Substitutions in a minibinder against a Schistosoma Remorin_C domain-containing protein

The surface covered by this 90-residue minibinder was almost all helix, with hydrophobic patches on either side of a stretch rich in lysine and arginine. It belonged to a Remorin_C domain-containing protein from Schistosoma, possibly just one domain of it. All structures and binding outcomes here were computed, not measured.

Target: MEDNWKGIKEPLTSTCQEVLGLKKHHHKEWISMKTLDKIKERKNKKAAINNSRTRAEKIQAQAEYIEANKQVKKSIRADKKKYMEELATTVEKAAREGNM

Starting binder: DEEEDEESIKLFKEMLKELNKEMSLLIIIVMHIPFHVMKESRKLMNEDEEDDEDEEEDEEEDIKMAKKVFKKLTKFPGRLIKKFIKLLAQ

A model of the two together, with the target as the first chain:
Amino acid sequence: MEDNWKGIKEPLTSTCQEVLGLKKHHHKEWISMKTLDKIKERKNKKAAINNSRTRAEKIQAQAEYIEANKQVKKSIRADKKKYMEELATTVEKAAREGNM
Amino acid sequence: DEEEDEESIKLFKEMLKELNKEMSLLIIIVMHIPFHVMKESRKLMNEDEEDDEDEEEDEEEDIKMAKKVFKKLTKFPGRLIKKFIKLLAQ
Repeated sequence: MEDNWKGIKEPLTSTCQEVLGLKKHHHKEWISMKTLDKIKERKNKKAAINNSRTRAEKIQAQAEYIEANKQVKKSIRADKKKYMEELATTVEKAAREGNM
Repeated sequence: DEEEDEESIKLFKEMLKELNKEMSLLIIIVMHIPFHVMKESRKLMNEDEEDDEDEEEDEEEDIKMAKKVFKKLTKFPGRLIKKFIKLLAQ
């Protein structure tokens, strides 16, 4: 049990990605640049809440943060779906070649 | 269906005998990748600890997507897929 996966999963995953030709070299994982930008925007909106000086400014900043957070989650879900679909295709191709 | 499962197990064992150790390890590692993505995405989504109901829906969708990746190896019997899933969950 513990000898098969605990503490070694991530190094094996990285090696496997290189062997399969998965594109780790681009510092590109499953996350798109668009999503990274949205995460940065969410962080800025969070800071604006803490920097608000009036109740009206704080309410507005909170609403903007809530919307930015929704956009981050939506973008993450899209990135995950795209990555998993590409992985499934790659796995299917590798399995066919391994059977030959 | 039970006859199909037994024949699929026999075919899978014969495929493993023809595959070298590196290919078998590759299959196990590829099945691990979806769980890594699931864990990382949760961290990015829940940085601020909101929306518990969204979290449950996201878990169900992540599991569904992981099953689709595993099913690209669907010539494997369901019992074998379950065994691989248990290994990855540890």

The binder's second helix laid I33, P34 and V37 against a patch formed by target W30, Y83, M84 and L87. Acidic residues in the following loop and third helix paired with target R42, K46, K73, R77 and K80. Each step was compared with the baseline, meaning the best design up to that point.

In step 1, carrying V69→I, the binder was probably stronger than the baseline. Valine in the third helix had touched target L87, while isoleucine reached A88 as well, and the pose shifted. The extra carbon plausibly filled out this hydrophobic contact, and I69 was kept.

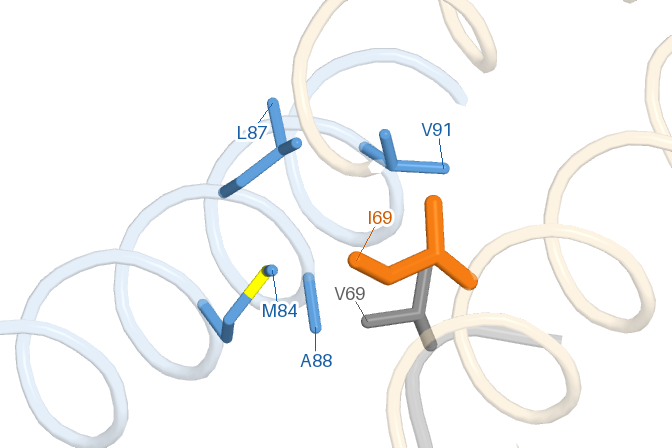
V69→I near target M84, L87, A88 and V91, with the old side chain gray, the new one orange and target residues blue. Only one of the repeated predictions is pictured each time, with dashes for its possible hydrogen bonds; the text follows the consensus of the predictions, so the two can differ.

In step 2, E6→A + D58→A + F84→L appeared severely detrimental to predicted binding, leaving no reliable pose. Binder E6 and F84 had made no steady target contact, whereas D58 had formed a salt bridge with target R77. Losing that bridge was the natural suspect, though it was not tested alone.

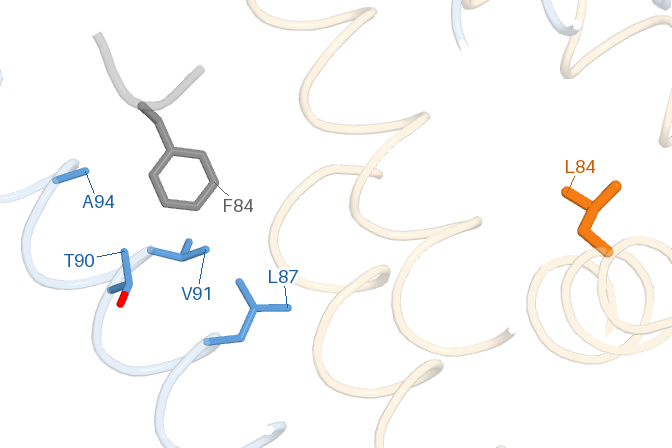
F84→L laid onto the earlier pose, near target L87, T90, V91 and A94.

The bottom line on step 3, E2→L + D58→M + I85→V, was far poorer predicted binding. Again no convincing complex emerged, and only D58 of the three had held a steady contact. Methionine offered length but no negative charge for target R77.

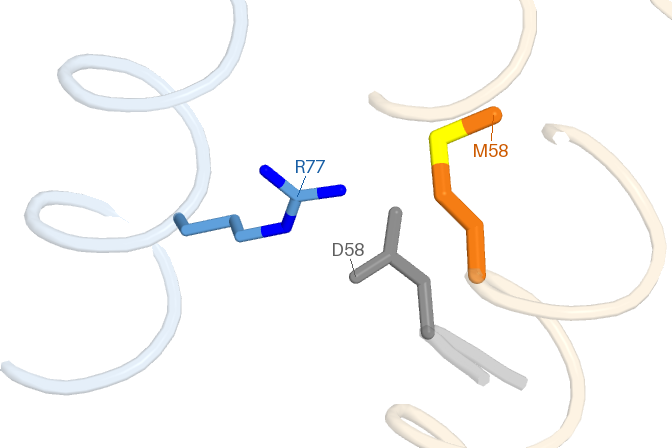
D58→M beside target R77.

Following E47→D + D48→P + D62→V in step 4, the binder was predicted to bind far more weakly, with its placement uncertain. Loop residues E47 and D48 had made a salt bridge to target R42 and a hydrogen bond to target Y65, and D62 had bridged to target K80. Shortening one acid and removing two could have undone all three links.

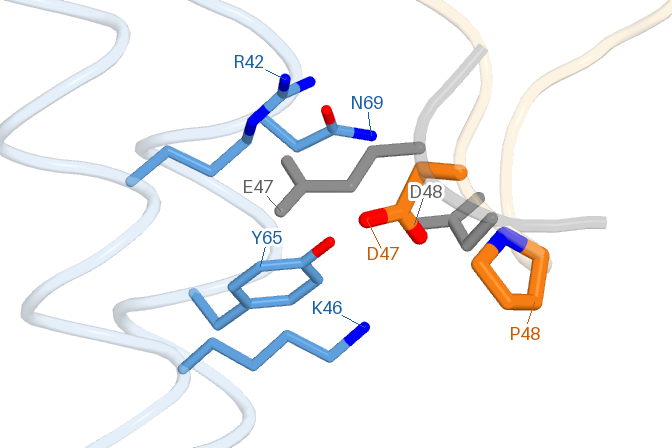
E47→D + D48→P near target R42, K46, Y65 and N69.

For step 5, D5→S + V37→T + M45→L, the model expected binding to fall steeply and settled on no pose. Binder D5 had no steady partner, but V37 had nestled among target W30, K80, Y83 and M84, and M45 had rested on target K73 and I76. Putting a hydroxyl into V37's largely nonpolar setting, or branching the side chain at 45, might have been costly.

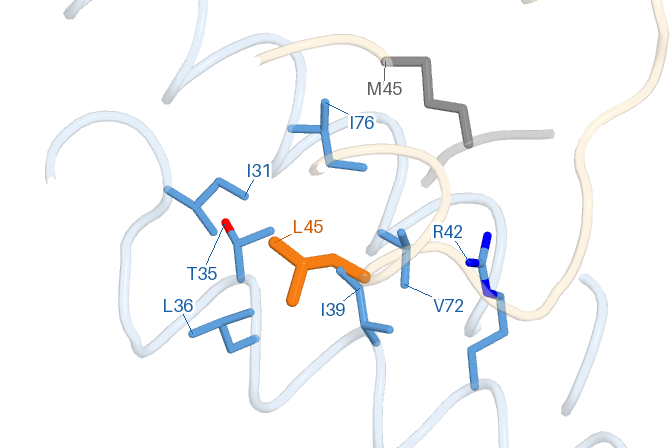
M45→L laid onto the earlier pose, near target I31, I39, R42, V72 and I76.

In step 6, carrying N46→K + D48→A + F76→L, the binder was probably stronger than the baseline. Binder position 46 had no steady contact before or after. A48 gave up the hydrogen bond and only grazed target Y65 and N69. In another loop, L76 kept phenylalanine's contacts with target A94 and A95 but traded V91 for L20, while binder I29 picked up target C16. Leucine may have fitted better there, though credit could not be divided. All three were carried forward, so the acid at 48 was evidently dispensable.

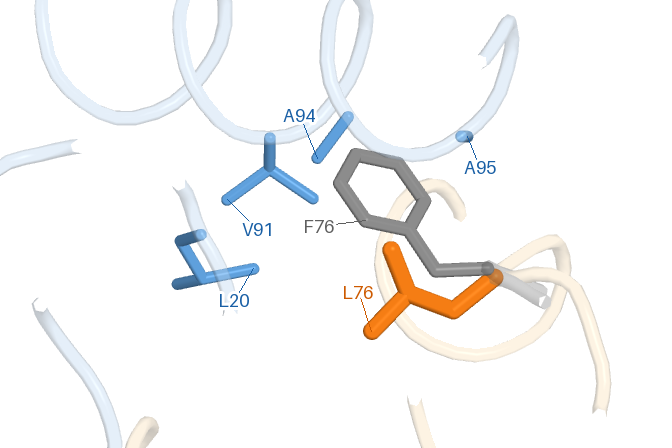
F76→L among target L20, V91, A94 and A95.

In step 7, P34→A appeared detrimental to predicted binding. Proline had touched target M84 and L87, and alanine kept only M84. The pose shifted, gaining some contacts but separating binder I29 from target C16 and binder V37 from target K80. The ring probably supplied useful nonpolar surface, and perhaps shaped the second helix.

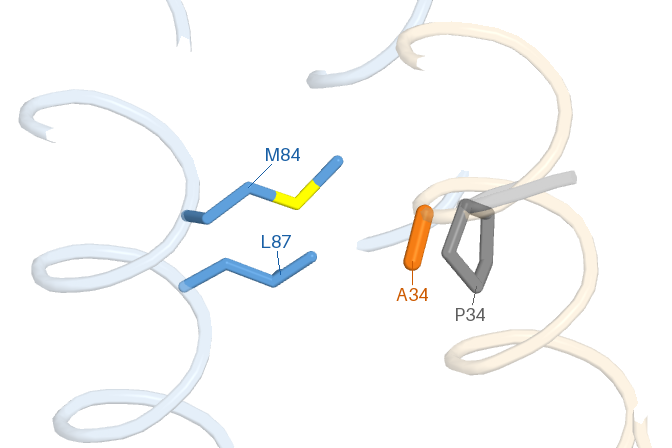
P34→A beside target M84 and L87.

The bottom line on step 8, E47→R + D58→K + L80→M, was far poorer predicted binding, with no dependable pose. Binder L80 had leaned on target A94, but the likelier trouble was electrostatic. The acids paired with target R42 and R77 had both become positive charges, which those arginines would be expected to repel.

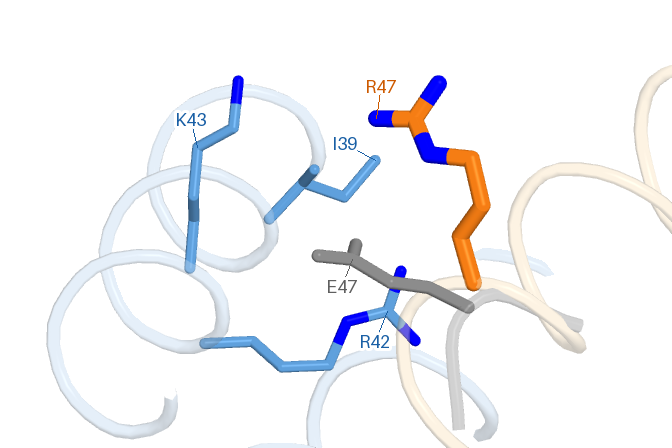
E47→R laid onto the earlier pose, near target I39, R42 and K43.

Following M15→Y in step 9, the binder was predicted to bind more weakly. Neither residue at this first-helix position touched the target steadily. The pose shifted, and binder M65, K72 and L76 each lost a contact while V30, I33 and E50 each gained one. The effect seemed indirect, and the contacts did not explain it.

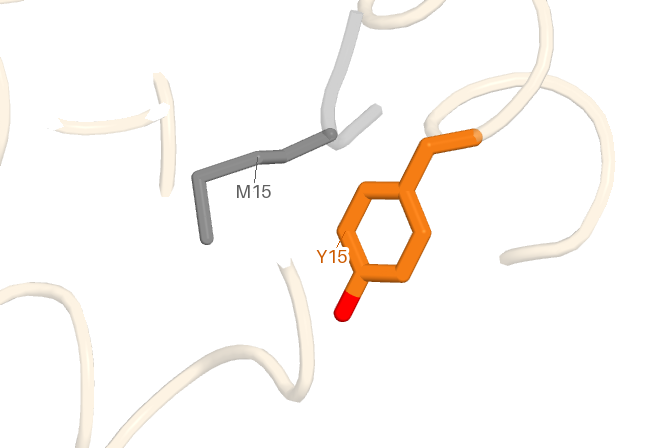
M15→Y with the old binder laid onto the new pose and no target residue close enough to draw.

For step 10, D58→Q + I69→S + K75→N, the model expected binding to fall sharply and could not place the binder reliably. Glutamine removed the charge facing target R77, and serine stripped the hydrophobic bulk from against target L87 and A88. Either could have mattered more than the change to K75, which had only brushed target A95.

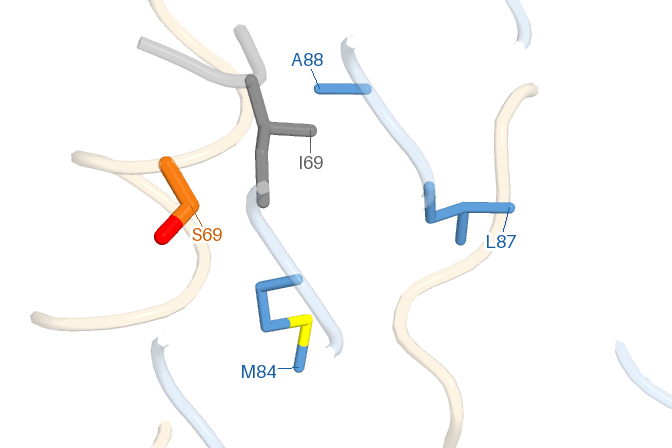
I69→S near target M84, L87 and A88.

In step 11, carrying V30→G + E40→L + L88→V, the binder was probably far weaker than the baseline, and its pose was unresolved. Binder V30 had touched target C16, binder L88 had touched target T15, and E40 had both lain against and hydrogen-bonded to target W30. Leucine could not make that bond, and glycine may also have loosened the second helix.

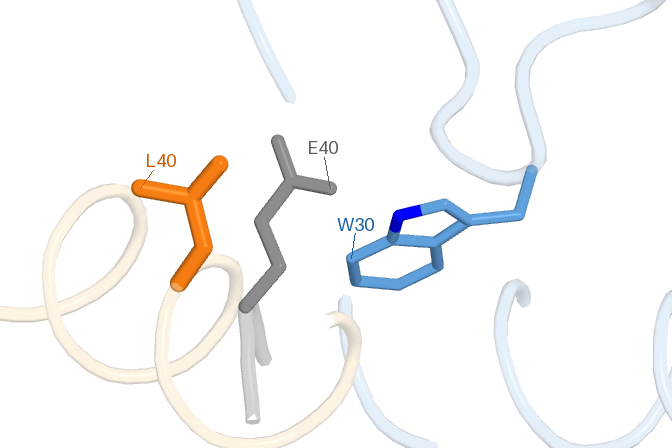
E40→L laid onto the earlier pose, beside target W30.

In step 12, V30→W appeared detrimental to predicted binding. The binder's new tryptophan met target L87 and V91 instead of C16, and the pose shifted, bringing binder I9 and F12 onto target W5. The bulky ring may have forced a less favorable arrangement despite those new contacts.

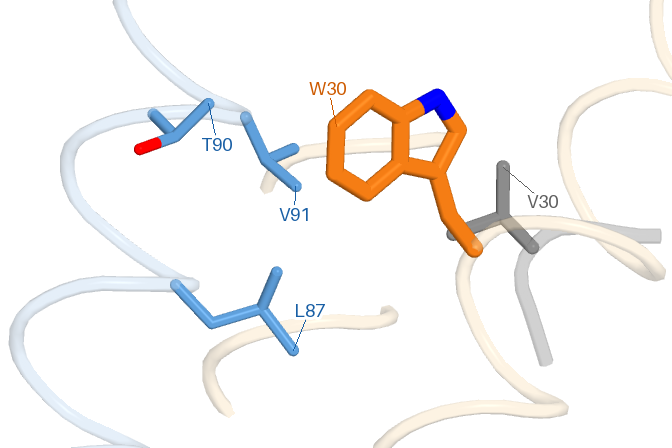
V30→W near target L87, T90 and V91, with the old binder laid onto the new pose.

The bottom line on step 13, E40→Q + E47→W + K83→R, was far poorer predicted binding, without a trustworthy pose. Binder K83 had only skimmed target V19. Tryptophan at 47 could not keep the salt bridge to target R42, and glutamine at 40 may have been a weaker hydrogen-bond partner for target W30.

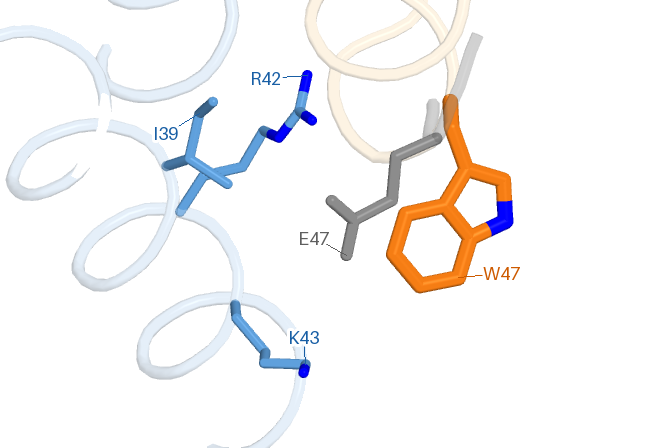
E47→W laid onto the earlier pose, near target I39, R42 and K43.

Following M15→Y + I63→K + F84→L in step 14, the binder was predicted to bind more strongly, and all three joined the baseline. Binder positions 15 and 63 had no steady target contact either way. In the fourth helix, F84 had by then been resting on target T15, C16 and V19, whereas L84 sat against T90 and V91. Binder L88 gained target L87, and L76 lost target A94. That repacking might explain the gain, but no substitution could claim it alone. M15→Y had fared worse by itself and F84→L had been part of the setback in step 2, so context seemed to matter.

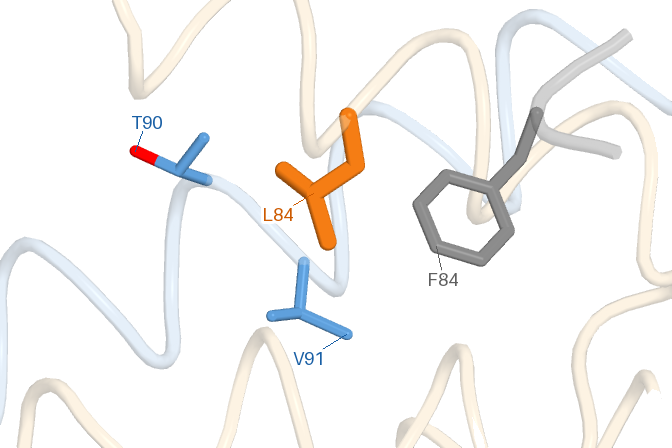
F84→L beside target T90 and V91, with the old binder laid onto the new pose.

For step 15, V37→I + S41→N + L84→T, the model expected binding to fall a long way and found no credible pose. Binder V37 and S41 had both fitted against target W30 and K80, with S41 hydrogen-bonded to K80, so larger residues may have crowded the site. Threonine at 84 also offered less nonpolar surface to target T90 and V91.

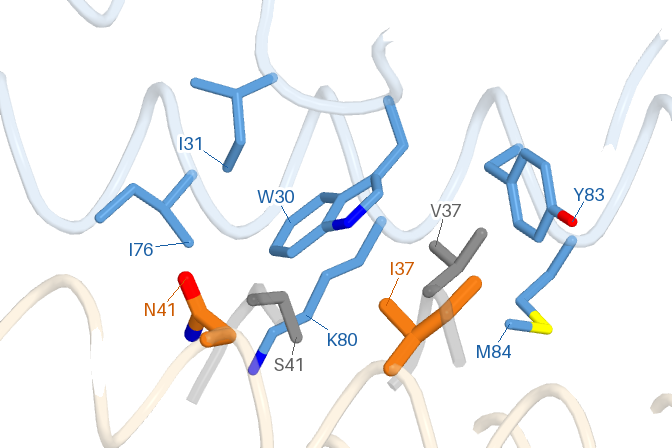
V37→I + S41→N among target W30, I31, I76, K80, Y83 and M84.

In step 16, carrying I81→S, the binder was probably weaker than the baseline. Neither residue contacted the target steadily, though binder I29 lost target L12 and L76 regained target A94. Isoleucine may have supported the fourth helix within the binder, but the contacts left the cause open.

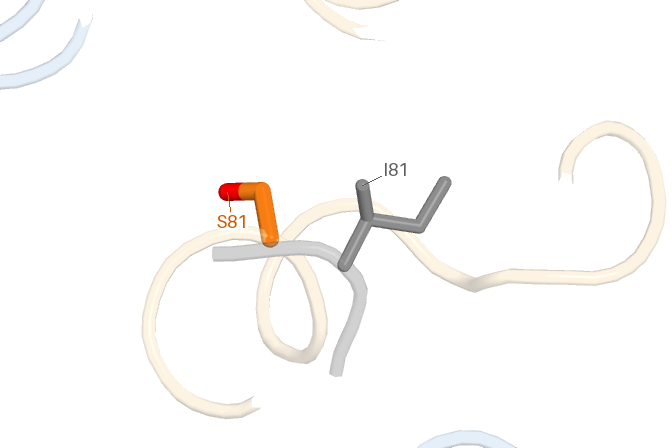
I81→S, with no target residue close enough to draw.

In step 17, I28→N + I29→L + A89→S appeared inconsequential for predicted binding, and the baseline stayed. Binder I28 had contacted target W5 and L12, and I29 had contacted L12 and C16, while their replacements only grazed target I8 and L22, respectively. S89 lost a faint touch on target V19. Binder H32 left target C16, and I33 gained target L22. This part of the interface seemed forgiving.

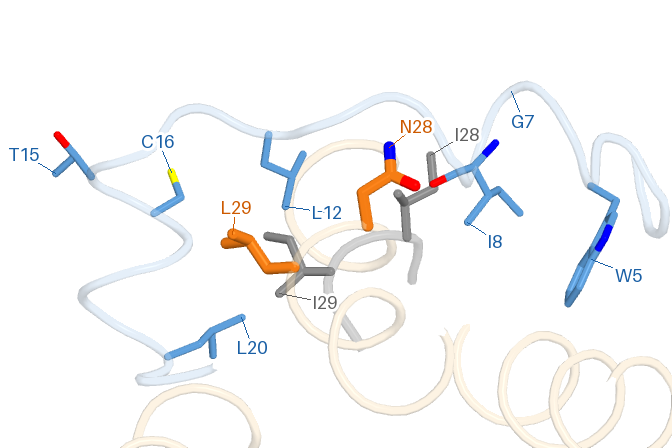
I28→N + I29→L near target W5, I8, L12, C16 and L20.

The best design overall came from step 14 and carried M15→Y + N46→K + D48→A + I63→K + V69→I + F76→L + F84→L. Its predicted binding was far better than the starting binder's, and its interface was modelled with confidence.

Final binder: DEEEDEESIKLFKEYLKELNKEMSLLIIIVMHIPFHVMKESRKLMKEAEEDDEDEEEDEEEDKKMAKKIFKKLTKLPGRLIKKLIKLLAQ

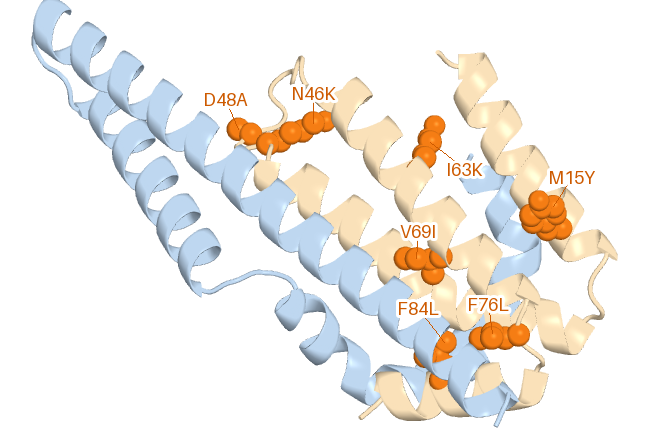
The whole final complex, with the target pale blue, the binder pale orange and side chains that differ from the start as orange spheres.

The predictions favored well-fitted nonpolar side chains along the target surface from Y83 to A95. Single substitutions gave the clearest evidence, preferring proline to alanine at binder 34, isoleucine to valine at 69, and valine to tryptophan at 30. Binder leucines at 73, 76, 80, 84 and 88 completed that face. Around target W30 and K80, the favored designs kept compact V37 and S41, with E40 as a hydrogen-bond partner for the tryptophan.

Opposite the basic stretch, the predictions favored acids, particularly binder E47 for target R42, D58 for R77 and D62 for K80. Every variant that altered one of these, or V37 or E40, fared far worse, though always alongside other substitutions. The changes to avoid were removing or reversing those charges, resizing or adding polarity to the central hydrophobic contacts, and putting serine at binder 81, even without a steady target contact there. Binder 48 and the pair at 28 and 29 looked more open to change.